Nanobody mutations against ribosomal protein uL22

The target was the bacterial large ribosomal subunit protein uL22.

Target sequence: MEVQAITRYARMSPKKMREVARTIQGRKAPEAVDLLGIIPRKSARLIAKTLKSAIANAENNANLSADSLVVKTAVIENGPVLKRFKAAAKGSAAPRRKKMSHIRIVLADGNN

Starting nanobody, numbered sequentially along the chain: QVQLVETGGGLVQAGGSLRLSCATSGFISDYNIMGWYRQAPGKERELVASILSDGSTIYADSVKGRFTISRDNAKNTISLEMNSLKPDDTAVYYCNIILRGRYGEQNWGQGTQVTVSS

Predicted starting complex, target first:
Amino acid sequence: MEVQAITRYARMSPKKMREVARTIQGRKAPEAVDLLGIIPRKSARLIAKTLKSAIANAENNANLSADSLVVKTAVIENGPVLKRFKAAAKGSAAPRRKKMSHIRIVLADGNN
Amino acid sequence: QVQLVETGGGLVQAGGSLRLSCATSGFISDYNIMGWYRQAPGKERELVASILSDGSTIYADSVKGRFTISRDNAKNTISLEMNSLKPDDTAVYYCNIILRGRYGEQNWGQGTQVTVSS
Repeated sequence: MEVQAITRYARMSPKKMREVARTIQGRKAPEAVDLLGIIPRKSARLIAKTLKSAIANAENNANLSADSLVVKTAVIENGPVLKRFKAAAKGSAAPRRKKMSHIRIVLADGNN
Repeated sequence: QVQLVETGGGLVQAGGSLRLSCATSGFISDYNIMGWYRQAPGKERELVASILSDGSTIYADSVKGRFTISRDNAKNTISLEMNSLKPDDTAVYYCNIILRGRYGEQNWGQGTQVTVSS
């Protein structure tokens, strides 16, 4: 049985997010929460929020124990690239690009 | 309650080396995360290095290439090899572990002082 959570439009580039997401792949869900808690990066905190949501979904909606859950999938999808124009010197606009990410966490019951 | 005892601190000149050791009352196989933190006067406690249950390591950017964390399951010890020490490394160094299981709490040692003189 699988339960998921998705965070869309995270304000962090997919590259930075994937570096952290790889660390939790295949881990027991509570141990992955603890791991993300010690990584001193904003991307770890963003991923941890989504992971905790997936755990809560499993506990509340599927009556699963967090202790039985494994991170089956921790994937970062490319979100939109926002083209922004910011005022530059003399009032002209300068293009800016802001990369965003979607975070998908799938938990599986290790008891099958 | 897991007991952690740090040793190996002291005074060292800049450029020098120290090896910190942490003896633990529990079994390392029961630990999810093992690590070293430090706290300089007037600053927040910060992560220095961690070693995870699968042996992978995490280092603070300020210590990469200079510090090496390791563990010895037979001796129930966690070690921090510190090379090329700088005055900015002066702090109390704390051993820390998180047990396996649901949302493990951090367990701390009493700390050992490391002082790096210029």

Every structure and binding outcome here was a computed prediction, with nothing measured.

Round 1 put arginine in place of the binder's Gly104, a CDR3 residue whose backbone hydrogen-bonded to target Asp34. Judged against the parent (the best design so far), the variant's predicted hold was looser. It had no reliable pose, perhaps because a long side chain would not fit where the backbone approached the target.

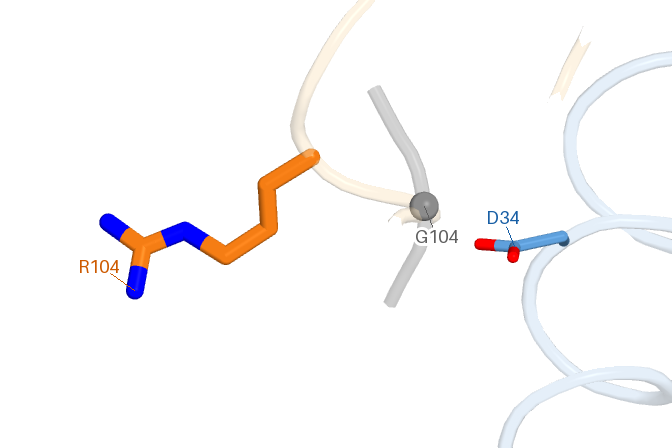
Arginine (orange) in place of Gly104 (gray), overlaid on the parent's pose, with target Asp34 (blue). These views use one predicted model apiece and draw its polar contacts as dashes; only those that persist from model to model count as bonds in the text.

Round 2 tried asparagine in place of CDR3's Gln106, which only grazed target Ile38. According to the model, binding decreased sharply. No dependable pose emerged, and so faint a contact did not explain the cost of shortening the side chain by one carbon.

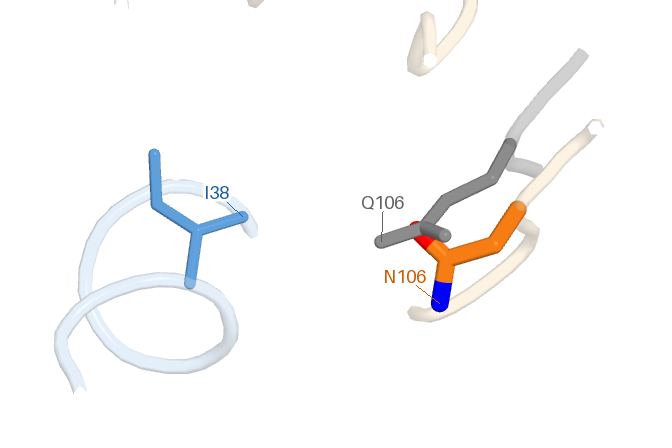
Asparagine in place of Gln106, with target Ile38.

Round 3 put arginine in place of Ile33 in CDR1, which packed against target Asp34, Leu35 and Ile38. With this mutation, the binder was expected to bind much worse. Its placement became uncertain. Although arginine can pair with aspartate, its charge probably suited the greasy leucine and isoleucine poorly.

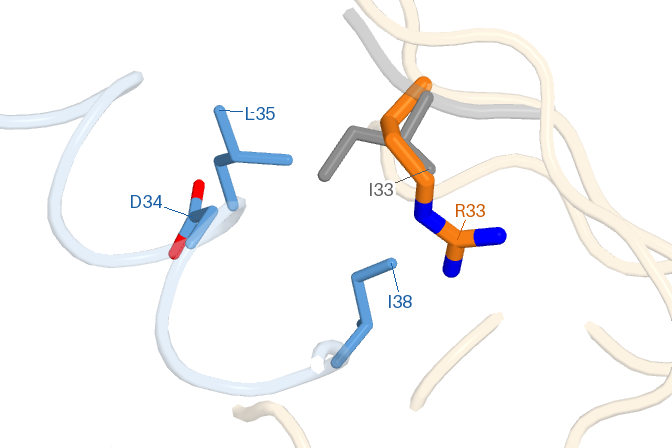
Arginine in place of Ile33, overlaid on the parent's pose, with target Asp34, Leu35 and Ile38.

Round 4 tested tyrosine in place of the same Ile33. The call was that predicted binding was far down. Again there was no trustworthy pose. Since an uncharged ring also fared badly, the site seemed to favor something compact as well as hydrophobic.

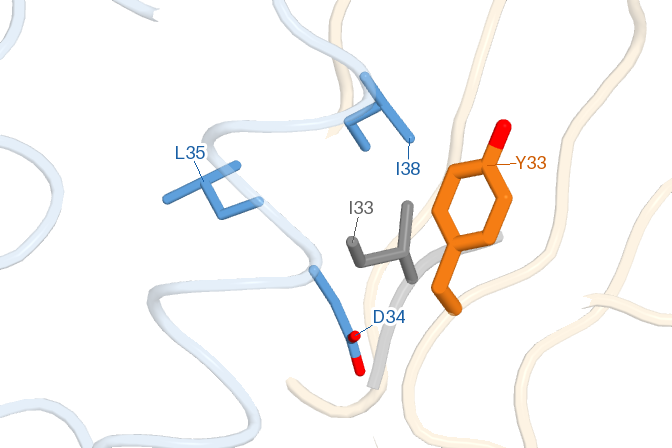
Tyrosine in place of Ile33, with target Asp34, Leu35 and Ile38.

Round 5 put valine in place of CDR3's Arg102, which packed against target Pro30 and formed a salt bridge with target Glu59. Modelled binding went down. Valine merely brushed target Asp34, apparently offering little in exchange for the lost contacts.

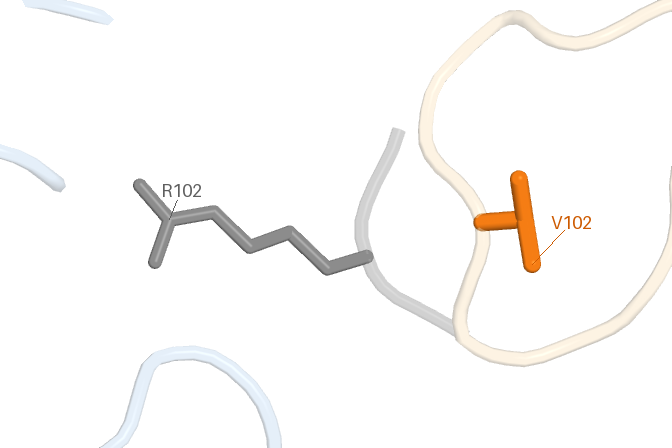
Valine in place of Arg102, with the parent overlaid on the new pose and no target residue close enough to draw.

Round 6 combined glycine in place of that same Arg102 with arginine in place of Tyr103, which rested against target Val33. Compared with the parent, the predicted hold was firmer. Gly102 made no lasting contact, Arg103 lightly touched target Asp34 and Asp67, and the binder's Ile58 gained packing against target Ile39. The Glu59 salt bridge was evidently dispensable in this combination. A more flexible loop with its positive charge near two aspartates may have helped, but neither mutation could be credited alone. This variant became the parent.

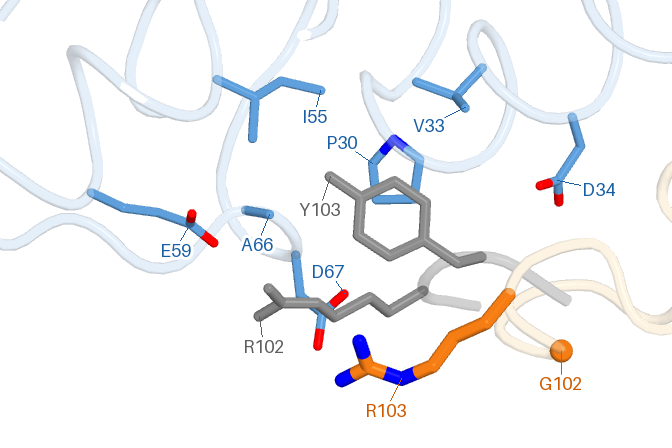
Glycine in place of Arg102 and arginine in place of Tyr103, with target residues including Pro30, Val33, Asp34, Glu59 and Asp67.

Round 7 tried serine in place of Gly104, whose backbone still bonded to target Asp34. The model indicated a large decrease in binding. No convincing pose was found. Serine is small, so the position may have had no spare room at all, or needed backbone angles that only glycine adopts easily.

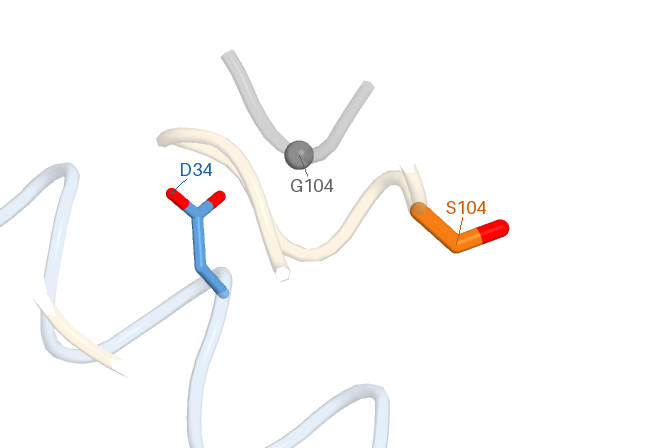
Serine in place of Gly104, overlaid on the parent's pose, with target Asp34.

Round 8 put glycine in place of Asp54 in CDR2, the salt-bridge partner of target Arg27. The binder was expected to bind worse this way. Gly54 had no stable contact, though the binder's Leu52 now packed against Arg27 and its Ser53 hydrogen-bonded to it. Binder residues Leu47 and Ile98 lost their packing against target Ile38 and Asp34, respectively. The neutral contacts with Arg27 probably could not replace a charge pair.

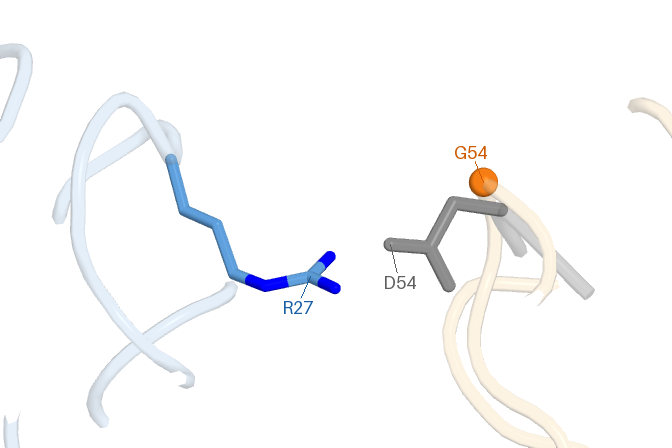
Glycine in place of Asp54, with target Arg27.

Round 9 paired two CDR2 mutations, phenylalanine in place of Leu52 and proline in place of Ile58. The old residues packed against target Leu35 and Ile39, respectively. The prediction had binding far down. The pose was unreliable. The ring might have crowded Leu35, or proline might have distorted the backbone, and the two effects could not be separated.

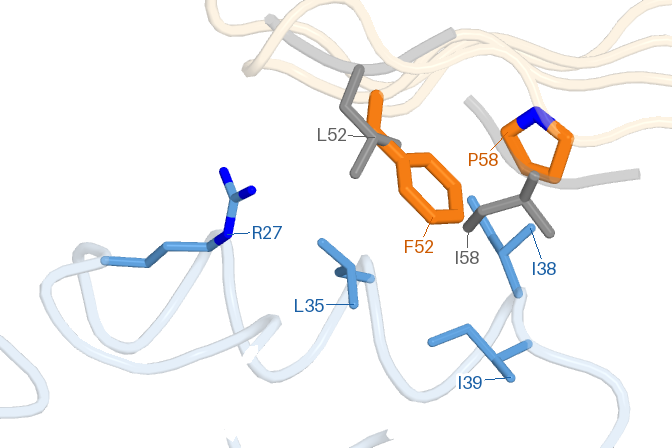
Phenylalanine in place of Leu52 and proline in place of Ile58, with target Arg27, Leu35, Ile38 and Ile39.

Round 10 put asparagine in place of Gly104, at the backbone bond to target Asp34. Computed binding fell steeply. The model settled on no clear pose. Asparagine tolerates glycine-like backbone angles better than most residues, so this hinted that space was part of the problem.

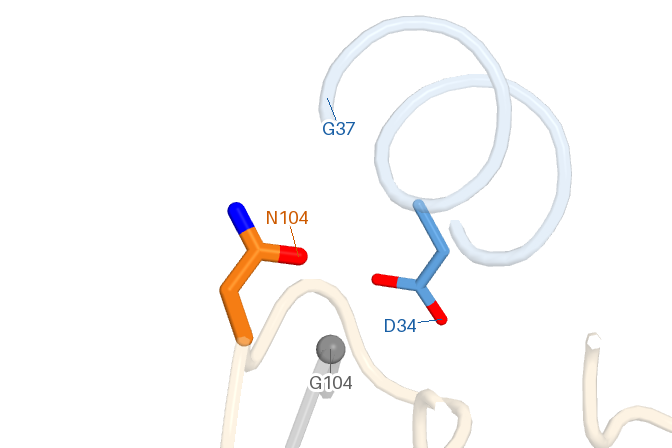
Asparagine in place of Gly104, with target Asp34 and Gly37.

Round 11 tried leucine in place of CDR2's Ser56, which just skimmed target Arg27. Relative to the parent, the modelled grip was tighter. Leucine lightly touched target Thr23 and Arg27, while the binder's Leu47 lost its packing against target Ile38. The longer nonpolar side chain may have covered a little more surface, though such light contacts were a thin explanation. The mutation was carried forward.

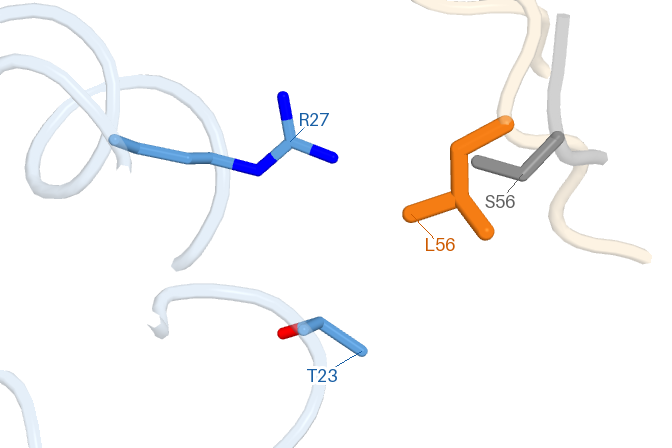
Leucine in place of Ser56, with target Thr23 and Arg27.

Round 12 put isoleucine in place of Leu52, which lay against target Leu35. According to the model, binding increased. Isoleucine kept that contact, and the binder's framework Lys64 came close to target Arg41, a meeting of like charges unlikely to help. Branching nearer the backbone may have given a snugger fit, but the contacts showed no clear cause. This became the new parent.

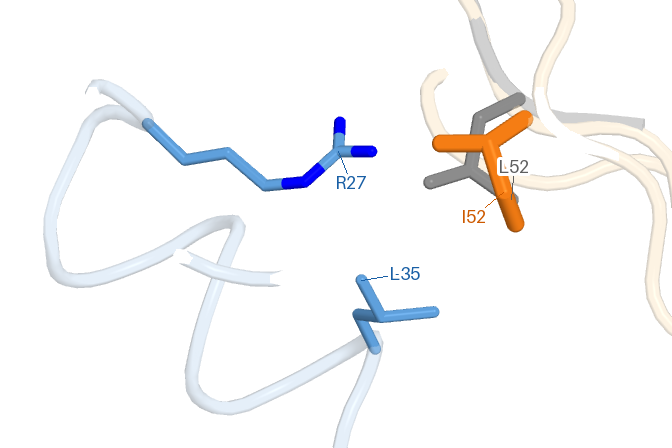
Isoleucine in place of Leu52, with target Arg27 and Leu35.

Round 13 combined lysine in place of Arg100 with arginine in place of Gly104, both in CDR3. Arg100 formed a salt bridge with target Glu31, and Gly104 made the backbone bond to target Asp34. Together, these were predicted to make the binder bind much worse. Lys100 held no consistent contact, and Arg104 only grazed target Ile38. Losing both polar links was the likely cause, but lysine could not be blamed on this evidence.

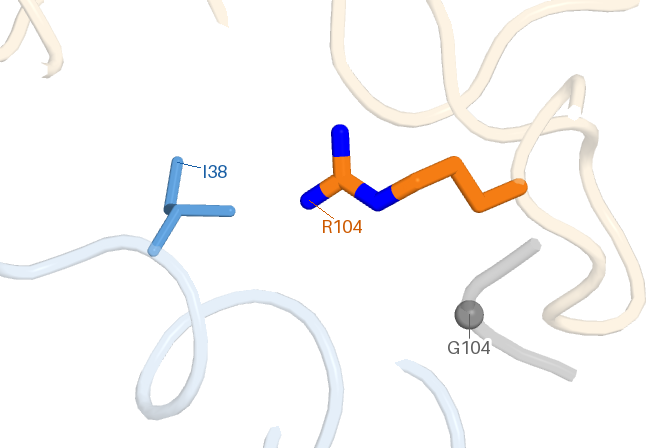
Arginine in place of Gly104, with the parent overlaid on the new pose and target Ile38 shown.

Round 14 put phenylalanine in place of Ile58, which packed against target Ile39, and leucine in place of CDR3's Ile98, which brushed target Asp34 and Ile38. The computed verdict was that binding was far down. No credible pose remained. Both mutations were hydrophobic, so shape was the likelier issue, at either position or both.

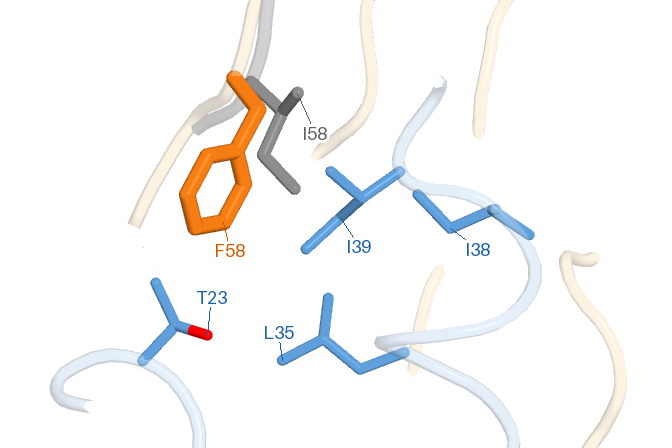
Phenylalanine in place of Ile58, overlaid on the parent's pose, with target Thr23, Leu35, Ile38 and Ile39.

Round 15 paired lysine in place of Ile33 with asparagine in place of Gly104, changing the residues that packed against target Asp34, Leu35 and Ile38 and hydrogen-bonded to Asp34. Predicted binding dropped heavily. The binder could not be placed with confidence. Asn104 had already been costly alone, so lysine's share was unknown, though a charge probably suited this patch poorly.

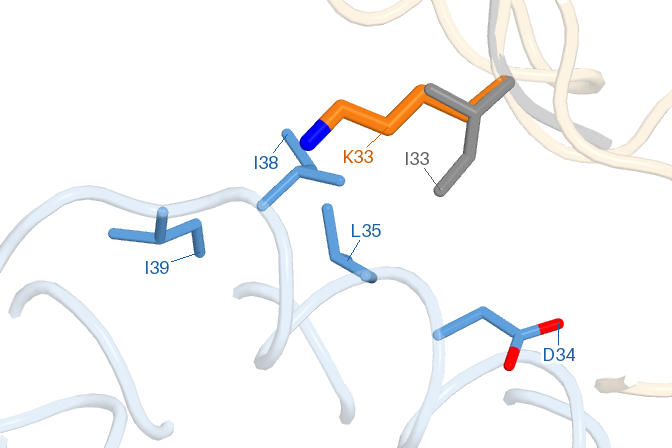
Lysine in place of Ile33, overlaid on the parent's pose, with target Asp34, Leu35, Ile38 and Ile39.

Round 16 tested arginine in place of Gly104 by itself, at the same backbone bond to target Asp34. Judged against the current parent, the predicted hold was much looser. Arg104 just reached target Ile38, the backbone bond was gone, and the binder's Arg100 lost its salt bridge to target Glu31. The added bulk probably shifted the loop, which could have explained round 13 without the lysine.

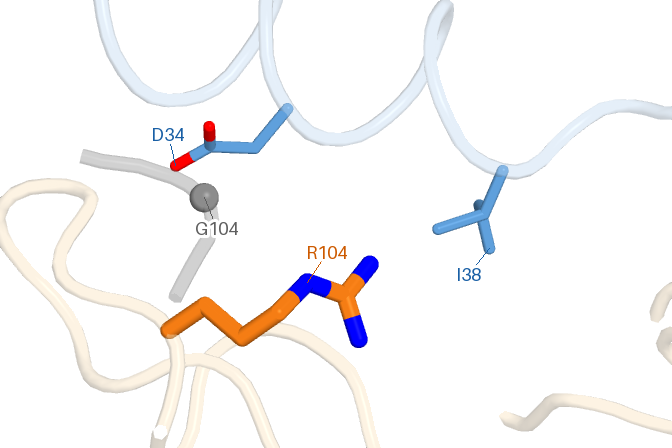
Arginine in place of Gly104, with target Asp34 and Ile38.

The best design came from round 12 and carried Ile52, Leu56, Gly102 and Arg103. It was predicted to bind far better than the starting nanobody, with moderate confidence in the modelled interface.

Final sequence: QVQLVETGGGLVQAGGSLRLSCATSGFISDYNIMGWYRQAPGKERELVASIISDGLTIYADSVKGRFTISRDNAKNTISLEMNSLKPDDTAVYYCNIILRGGRGEQNWGQGTQVTVSS

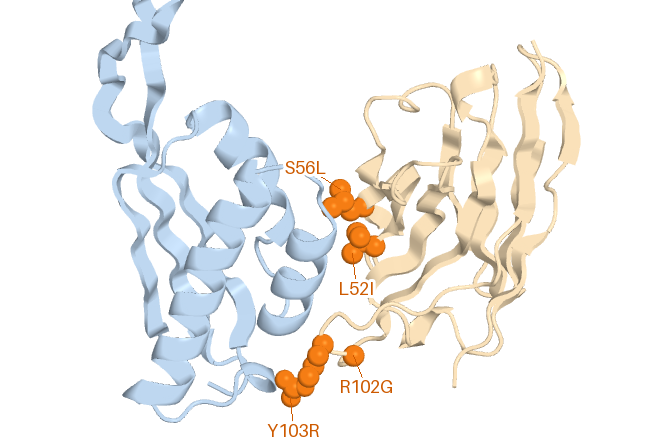
The final complex, with the target pale blue, the binder pale orange and side chains that differ from the start as orange spheres.

Overall, the predictions favored aliphatic side chains over the target's helical patch and the loop beside it. Binder Ile33 sat against Asp34, Leu35 and Ile38, Ile52 against Leu35, Ile58 against Ile39, and Leu47 against Pro40, while Leu56 packed against Thr23 in the final model. Around these, they favored an acidic binder residue at 54 for target Arg27, Arg100 for target Glu31, and glycine at 104 for the backbone bond to target Asp34. Binder Asn32 also rested against Glu31, and Gly102 and Arg103 were supported only as a pair.

On the binder, the predictions argued against every side chain tried at 104, charge or aromatic bulk at 33, removing the acid at 54, valine in place of Arg102, and shortening Gln106. Phenylalanine at 52 or 58 and proline at 58 were suspect, but were tested only alongside other mutations.